# Reshaping a nanobody's interface with a DinB family protein

The target was a DinB family protein from Stappiaceae.

Target sequence: MNSYFYLMALNNAYANEKLLGAVCELSDEEFSAPRSGFFPSLKATLNHVLFVDRYYLDALYEEGVGKKVYDAEEISNPGELKSKQAKEDARLVAFCRDLTDKATLRQVATDRGDKGAIEERVDALLLHLFQHQVHHRGQAHAMLSSTRVKPPQLDEFFLEFERDPVAEKHLKTAGMTGWQPK

Starting nanobody, numbered sequentially rather than by an antibody scheme: DVQLVESGGGLVQPGGSLRLSCAASGRTDSYANYGWFRQAPGKAREFVVAINWNGVTRDAVSLEGRFTISRDNAKNTVYLQINSLRPEDTAVYYCASNELGSLLSIIRGKPDLYWGQGTLVTVSS

Predicted starting complex, target first:
């Protein structure tokens, strides 16, 4: 088991649960409203995260859908987005739970469109996916500051001191109660 | 150091069923991917079905439902269940595997895969 990828997957699920819980306090109109940022709205930002997650999880599981994951319609309701994101977050946790150090060196094919199928290492894809999640989650978190809903604190997962109860729930469900960095 | 040994081939009647086995030995681990290929007399070797380390399967064109791959990681063995056998299924069946490659590398039938020596299946009335 590669404990760092597993912990990053658990952190990702925790952070999305907290952030999307807050986003769900918005109406559909507020979710879609134009706002300052890299993407034009919370809807656009968070759909991008979901669809990129689907794309890379498809590649990691070798399911062969490829770029067709993007054919699905954008989600306009924040409750539905939260539900769909939670399903993908659970898939990422499951993938990482049984991942050994050797398995991180394995290759999978990514569908790069006109550039064809490209063989890429599992560890590189996971690092990219976690970085992508943190990056855009930060953009959505900042954008939430322009709404009536206060952005939630997302930091308190990895350190035992004052760990968030939601983080402890994720760690406990994973059998990692009281986990600390080595 | 990986060796693949197929077994279970033989003579069967049309409409029958057959289960082929591929026993892996050497440095093969539970994370290896496997595929079945076949080569009919006078034809190129063709992909039949593959399974990755996580249990995801991929089938060649219209063979779905007649050809089923499964694996038993405890025995380092992969199986091919062939149902409703037809005379055109007559071929030598080969097992292939990789260790750190993709499922796509199996499907492409690359020569640098580990290959078994094959087992003959003959379907005749």
């Amino acid at each position: 088991m590669n404990s760092y990828f597993y912990l990053m997957a658990l952190n990702n699920a925790y952070a999305n649960e907290k952030l999307l819980g807050a986003v769900c306090e918005l109406s559909d109109e507020e979710f879609s409203a134009p706002r300052s940022g890299f993407f034009p709205s919370l809807k656009a930002t968070l759909n991008h995260v979901l669809f990129v997650d689907r794309y890379y999880l498809d590649a990691l599981y070798e399911e062969g859908v490829g770029k067709k994951v993007y054919d699905a319609e954008e989600i306009s309701n924040p409750g539905e987005l939260k539900s769909k994101q939670a399903k993908e977050d659970a898939r990422l946790v499951a993938f990482c739970r049984d991942l050994t150090d050797k398995a991180t060196l394995r290759q999978v094919a990514t569908d790069r469109g006109d550039k064809g199928a490209i063989e890429e290492r599992v560890d590189a894809l996971l690092l990219h996916l976690f970085q992508h999640q943190v990056h855009h989650r930060g953009q959505a978190h900042a954008m939430l500051s322009s709404t009536r809903v206060k952005p939630p604190q997302l930091d308190e997962f990895f350190l035992e001191f004052e760990r968030d109860p939601v983080a402890e729930k994720h760690l406990k469900t994973a059998g990692m109660t009281g986990w600390q960095p080595k | 150091d990986v060796q693949l040994v197929e077994s279970g081939g033989g003579l069967v009647q049309p409409g029958g069923s057959l289960r082929l086995s591929c026993a892996a030995s050497g440095r093969t681990d539970s994370y290896a991917n496997y595929g079945w290929f076949r080569q009919a007399p006078g034809k190129a070797r063709e992909f039949v079905v593959a399974i990755n380390w996580n249990g995801v399967t991929r089938d060649a064109v219209s063979l779905e439902g007649r050809f089923t791959i499964s694996r038993d990681n405890a025995k380092n063995t992969v199986y091919l269940q062939i149902n409703s056998l037809r005379p055109e299924d007559t071929a030598v069946y080969y097992c292939a595997s990789n260790e750190l490659g993709s499922l796509l590398s199996i499907i492409r039938g690359k020569p640098d895969l580990y290959w078994g020596q094959g087992t003959l299946v003959t379907v005749s009335s």

All structures and effects described here came from a prediction model, not from measurement, and real binding may differ.

## CDR2 and the surface around target Tyr61

Round 1 introduced Asn54Leu/Leu113Ala, and the variant was expected to far surpass the starting design in binding the target. In CDR2, Asn54 had only grazed target Tyr61, whereas leucine packed against both Tyr61 and Phe95. Binder Asn52 gained a hydrogen bond to the Tyr61 backbone and Val56 settled against target Glu63, although Ser105 lost its hydrogen bond to target Glu119.

Position 113 in CDR3 had no lasting contact before or after. The likelier source of the gain was therefore the fit of a nonpolar leucine against aromatic rings, though neither change was tested alone. This variant became the parent, the design on which further changes were made.

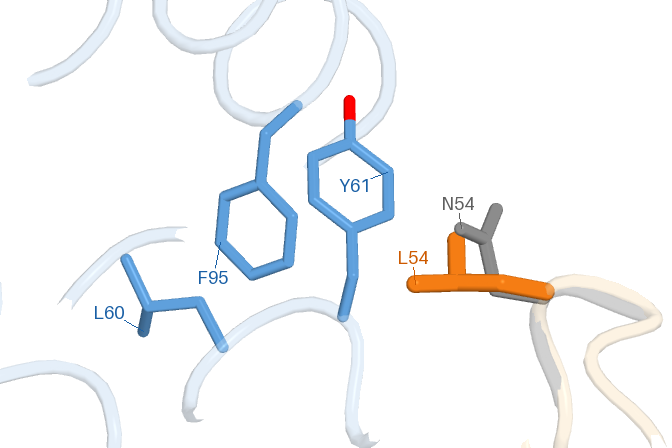
Asn54Leu near target Leu60, Tyr61 and Phe95, with the old side chain in gray, the new one in orange and target residues in blue. These views use one predicted model apiece and draw its polar contacts as dashes; the text follows the consensus of the predictions, so the two can differ.

Round 2 tried Leu54Ala/Arg58Lys, which the model suggested would greatly hinder recognition of the target. Alanine gave up the packing on target Phe95 and merely brushed Tyr61, consistent with that patch needing a larger nonpolar group. Binder Arg58 had lightly touched target Glu62, Glu63 and Gly64, while lysine found no stable contact. Hydrogen bonds from binder Tyr31, Asn33 and Glu99 to target Arg106 also disappeared, although Tyr31 gained one to the backbone of target Asp98. The parent was kept.

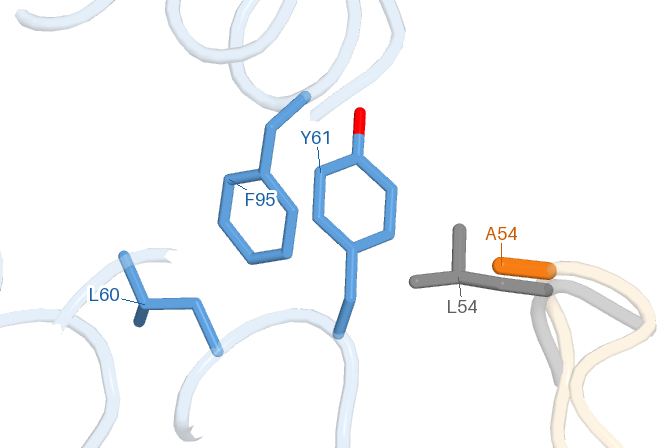
Leu54Ala beside target Leu60, Tyr61 and Phe95.

In round 3, the interaction between the target and the Asn52Leu/Trp53Asp variant was predicted to suffer severely. In the parent, Asn52 hydrogen-bonded to target Glu62 and the Tyr61 backbone, and Trp53 lay against target Phe95, Ala103 and Arg106. The variant could not be placed reliably, so its contacts were unknown. Leucine's side chain cannot form hydrogen bonds, and aspartate puts a small charged group where a broad ring had been, so either change could have been responsible. Both were discarded.

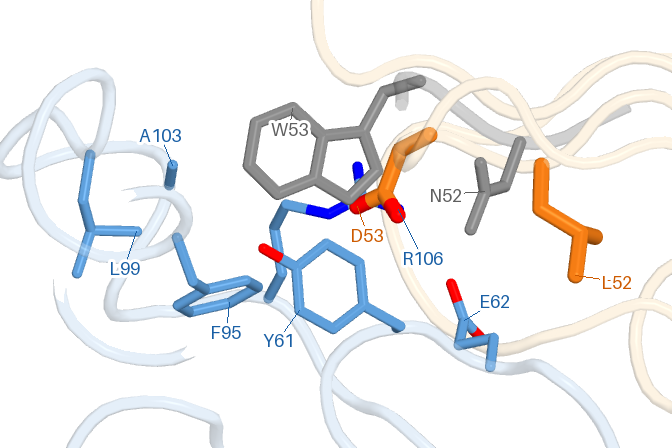
Asn52Leu/Trp53Asp laid onto the parent's pose, with target Tyr61, Glu62, Phe95, Leu99, Ala103 and Arg106.

## CDR3 along the target's strand

Round 4 tested Leu100Thr/Gly101Asp, with essentially no effect on predicted binding. Threonine kept the main-chain hydrogen bond between binder position 100 and target Gln107, but not leucine's packing on target Arg106. Binder Gly101 had hydrogen-bonded to Arg106 through its backbone, whereas aspartate only skimmed Arg106 and Gln107. Binder Trp53 also left target Phe95, and Ser102 lost its main-chain bond to Gln107. The contacts did not explain why these losses cost so little. The parent stayed.

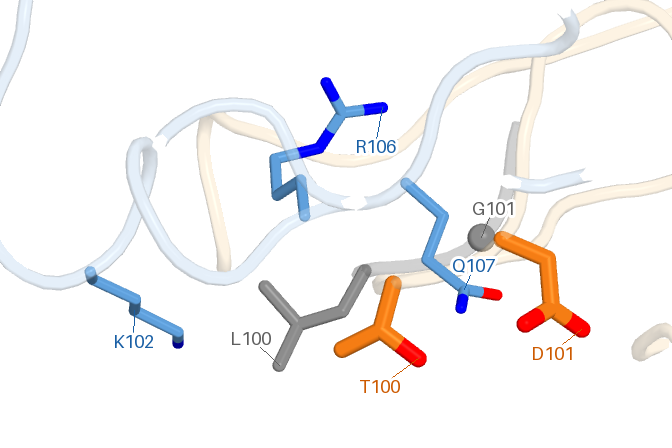
Leu100Thr/Gly101Asp near target Lys102, Arg106 and Gln107.

Relative to the parent, Trp53Lys/Leu103Tyr in round 5 was predicted to make the nanobody a much poorer binder. Leu103 in CDR3 had rested on target Glu62 and hydrogen-bonded to it through the backbone. No trustworthy pose emerged for the variant. A flexible lysine may have been a poor substitute for the flat ring of Trp53, or tyrosine may have been too bulky beside Glu62. Neither was retained.

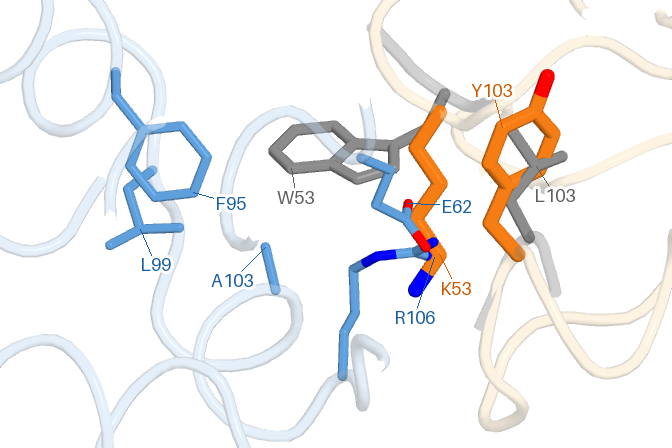
Trp53Lys/Leu103Tyr superimposed on the parent's pose, with target Glu62, Phe95, Leu99, Ala103 and Arg106.

Given Ser102Asp/Leu103Tyr, the round 6 variant was expected to fall far short of the parent in binding. Binder Ser102 had paired its backbone with target Gln107, packed on Val108 and hydrogen-bonded to Glu119. The model could not settle on a complex, but an aspartate here would plausibly repel Glu119. Because Leu103Tyr also appeared in round 5, it could have contributed to both results. The pair was dropped.

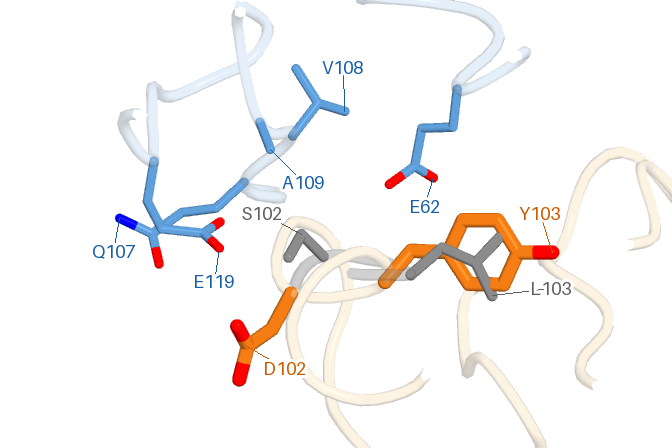
Ser102Asp/Leu103Tyr laid onto the parent's pose, with target Glu62, Gln107, Val108, Ala109 and Glu119.

For round 7, the model suggested that Gly101Pro/Ser102Thr strongly hindered recognition. The parent's glycine and serine had held this part of CDR3 against target Arg106, Gln107, Val108 and Glu119, while the variant's placement was uncertain. Proline restricts the backbone and lacks an amide hydrogen, and threonine adds a branch close to the main chain. Either might have disturbed the close fit, and the parent was unchanged.

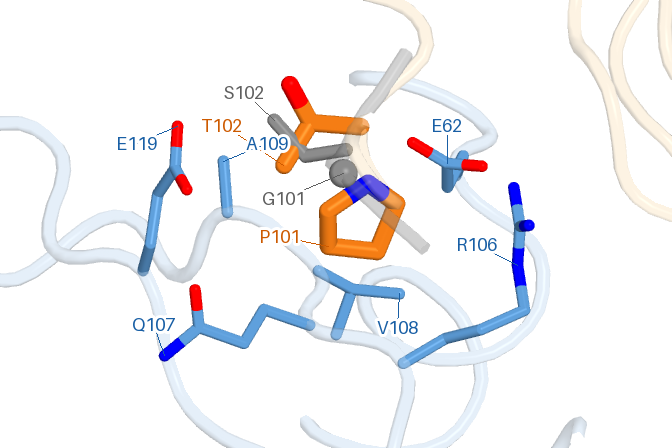
Gly101Pro/Ser102Thr with target Glu62, Arg106, Gln107, Val108, Ala109 and Glu119.

## CDR1 and CDR2 around target Arg106 and Glu63

In round 8, the interaction between the target and the Tyr31Leu variant was predicted to benefit. In CDR1, Tyr31 had packed on target Thr100. Leucine instead lay against target Lys102 and Ala103 and preserved the backbone hydrogen bond to Arg106. Binder Arg58 also gained a hydrogen bond to the backbone of target Glu62.

As the only change, Tyr31Leu could be credited with the gain. Its compact nonpolar side chain probably suited the alanine methyl group and the hydrocarbon stem of the lysine. The variant became the new parent.

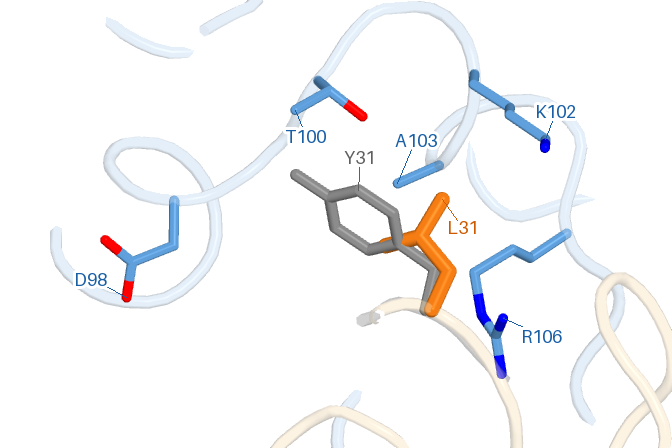
Tyr31Leu among target Asp98, Thr100, Lys102, Ala103 and Arg106.

Round 9 tested Asn33Pro, and the computed effect on binding was unfavorable. Asn33 in CDR1 had hydrogen-bonded to target Arg106, which proline scarcely reached. Binder Asp29 gained packing on target Lys102 and Gly101 gained a backbone hydrogen bond to Arg106, but these apparently did not offset the lost polar contact or the stiffer loop. Asparagine stayed in the parent.

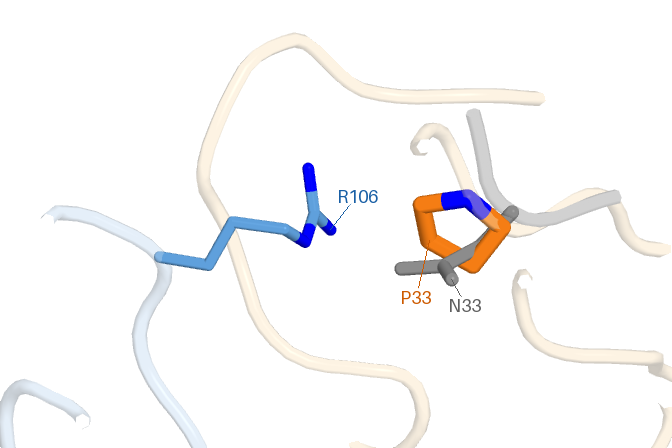
Asn33Pro next to target Arg106.

Relative to the parent, round 10's Leu31Ile/Arg58Leu gave a much poorer predicted binder. Isoleucine kept the backbone bond to target Arg106 but lost the packing on Lys102 and Ala103, perhaps because it branches nearer the main chain. Leu58 made no lasting contact, where arginine had bonded to the backbone of target Glu62.

Binder Asn33 and Glu99 also lost their bonds to Arg106, and Val56 came away from target Glu63. New contacts from binder Ala32 to Arg106 and from the Ser102 backbone to target Glu119 did not appear to compensate. Both changes were set aside.

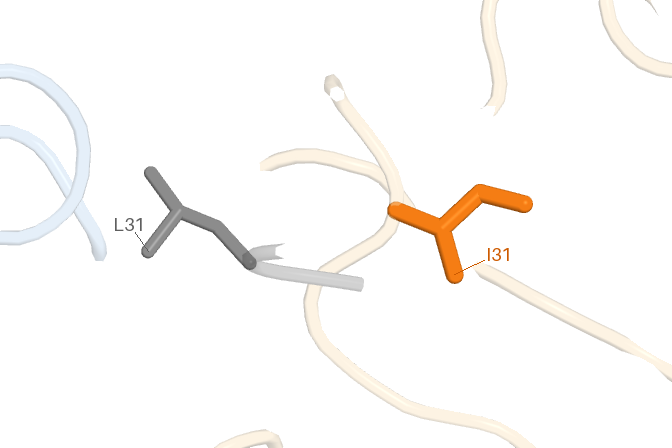
Leu31Ile with the parent laid onto the variant's pose and no target residue near enough to be drawn.

Given Leu31Arg/Val56Arg, the round 11 variant was expected to bind far less well than the parent. Arg31 held the backbone bond to target Arg106 without leucine's packing. In CDR2, Val56 had packed on target Glu63. Arginine kept that contact, formed a salt bridge there and reached target Tyr61, but it also brought its positive charge close to target Arg91. Binder Asn33 and Asn52 lost their hydrogen bonds to Arg106 and Tyr61, respectively. Repulsion and lost contacts may have outweighed the salt bridge, and the parent remained.

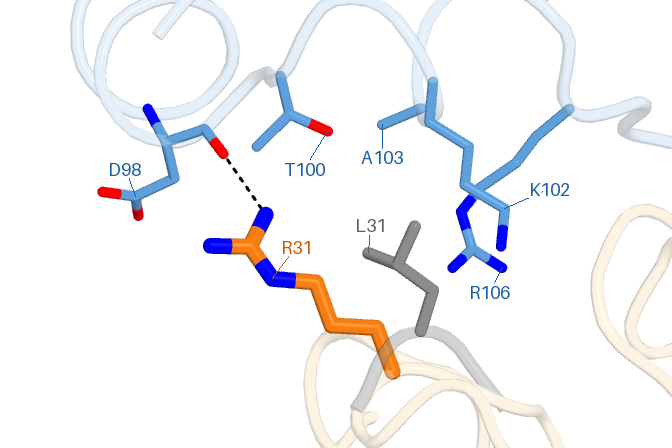
Leu31Arg among target Asp98, Thr100, Lys102, Ala103 and Arg106.

In round 12, the model suggested that Asn33Lys/Val56Ile enhanced recognition. Where Asn33 had bonded to target Arg106, the longer lysine packed on target Glu62, formed a salt bridge with it and hydrogen-bonded to the Gln107 backbone. Ile56 rested on target Glu63, as valine had.

Contacts with Arg106 shifted: binder Asp29 gained a salt bridge, Leu31 traded its backbone bond for packing, and Trp53 no longer packed there. Binder Arg58 now lay against Glu63. Pairing lysine with an acidic residue was the most evident explanation, though isoleucine's share could not be separated. Both changes passed into the new parent.

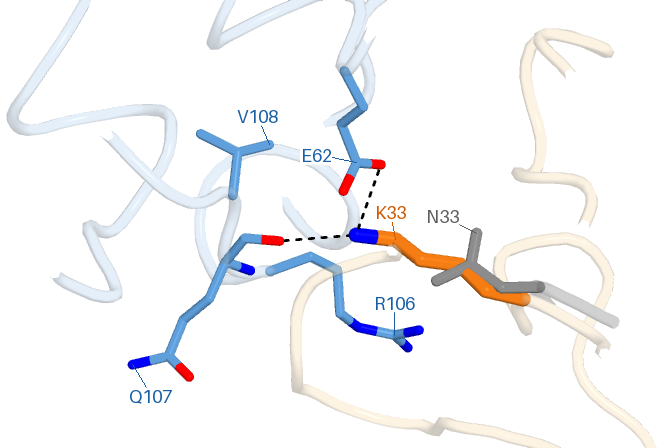
Asn33Lys with target Glu62, Arg106, Gln107 and Val108.

## Charged and nonpolar contacts across the loops

In round 13, the interaction between the target and the Asp29Lys/Arg58His variant was predicted to suffer greatly. Asp29 in CDR1 had formed the salt bridge with target Arg106, and Arg58 had packed on target Glu63. With no dependable pose, the explanation rested on chemistry: lysine would set like charges together, and histidine is shorter than arginine and mostly neutral. Neither change was kept.

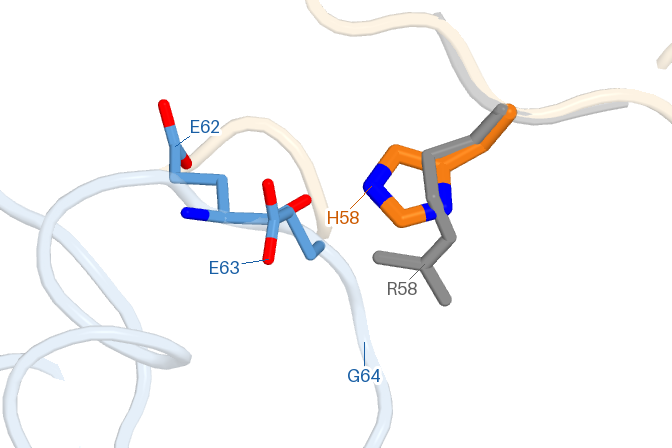
Arg58His laid onto the parent's pose beside target Glu62, Glu63 and Gly64.

Round 14 tested Leu31Met/Arg108Glu, and the predicted effect was unfavorable. Methionine still packed on target Ala103 but exchanged Lys102 and Arg106 for Thr100, the residue that Tyr31 had once contacted. In CDR3, Arg108 had only grazed target Ala117, and glutamate made no stable contact. The altered packing may have mattered, although an effect of the charge reversal could not be excluded. The parent stood.

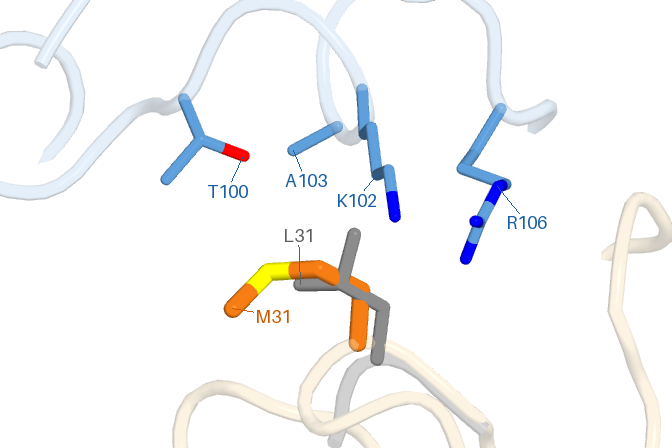
Leu31Met near target Thr100, Lys102, Ala103 and Arg106.

Relative to the parent, Trp53Ile/Arg58Gln in round 15 was modelled as a far poorer binder. Trp53 had covered target Leu99 and Ala103, whereas isoleucine only brushed Arg106. Gln58 replaced arginine's packing on target Glu63 with a hydrogen bond to the Glu62 backbone. In CDR1, Ala32 gained packing on Arg106, but Asp29 lost its salt bridge and Leu31 left target Lys102 and Ala103. This suggested that the large ring might also help seat the neighboring loop. The pair was rejected.

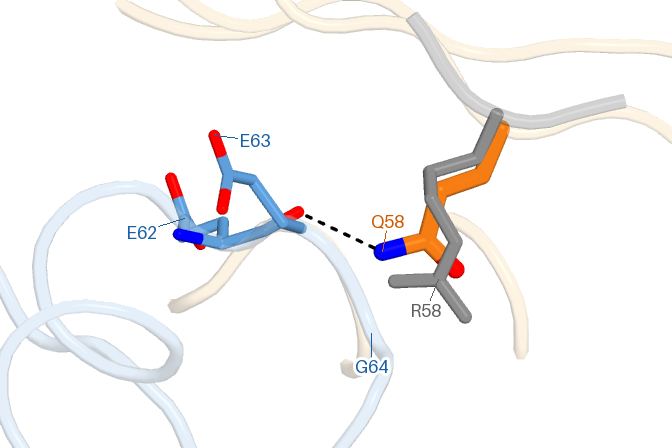
Arg58Gln beside target Glu62, Glu63 and Gly64.

Given Asp29Tyr/Leu100Pro, the round 16 variant was expected to fall far below the parent in binding. It could not be positioned with confidence. Tyrosine lacks the charge that had paired Asp29 with target Arg106. Binder Leu100 had packed on target Gln107 and shared a main-chain hydrogen bond with it. Threonine had preserved that bond in round 4, but proline's constrained backbone might not. The parent was retained.

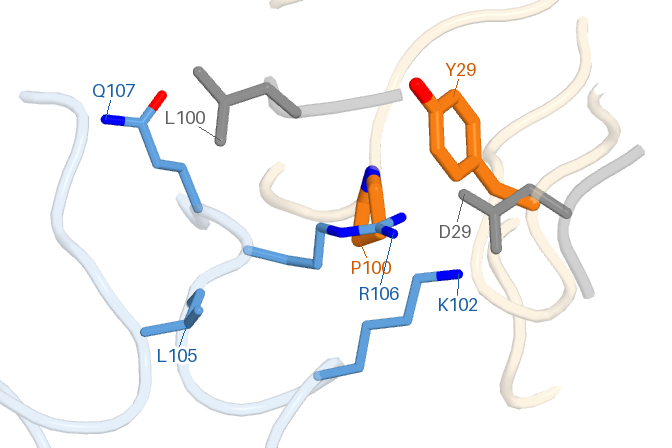
Asp29Tyr/Leu100Pro superimposed on the parent's pose, with target Lys102, Leu105, Arg106 and Gln107.

## The interface as a whole

The best design was the one from round 12. It carried Tyr31Leu/Asn33Lys/Asn54Leu/Val56Ile/Leu113Ala and was predicted to bind far better than the starting nanobody, through a confidently modelled interface.

Final sequence: DVQLVESGGGLVQPGGSLRLSCAASGRTDSLAKYGWFRQAPGKAREFVVAINWLGITRDAVSLEGRFTISRDNAKNTVYLQINSLRPEDTAVYYCASNELGSLLSIIRGKPDAYWGQGTLVTVSS

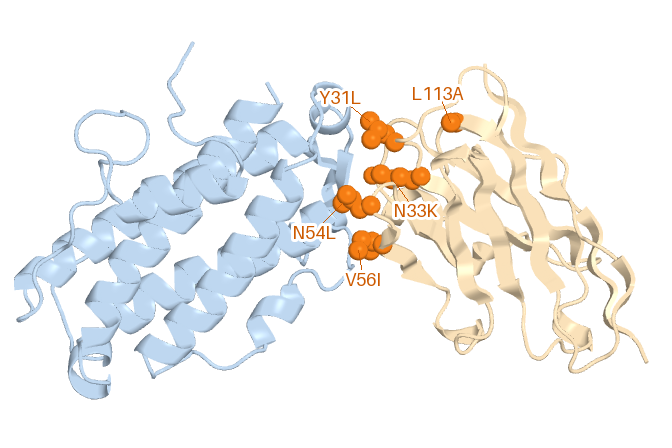
The final complex, with the target in pale blue, the binder in pale orange and side chains that differ from the start as orange spheres.

Against the target's helices, the predictions favored nonpolar side chains of the right shape: binder Leu54 on target Tyr61 and Phe95, Trp53 on target Leu99 and Ala103, and Leu31 on target Lys102, Ala103 and Arg106. Around these they favored complementary charges and hydrogen bonds, with binder Lys33 and Asn52 at target Glu62, Asp29 at target Arg106, and Arg58 joining the aliphatic Ile56 at target Glu63.

In CDR3, they favored a backbone able to pair with target Gln107 at binder position 100, a small serine at 102 next to target Val108 and Glu119, and retention of Leu103 on target Glu62. Binder Glu99 and Leu104 also made contact but were never varied.

The predictions argued against proline at binder positions 33, 100 and 101, smaller side chains at 53 and 54, replacing Arg58, and placing like charges near target Arg91, Arg106 or Glu119. Only Tyr31Leu and Asn33Pro were tested alone, so the other preferences remained inferences from paired changes.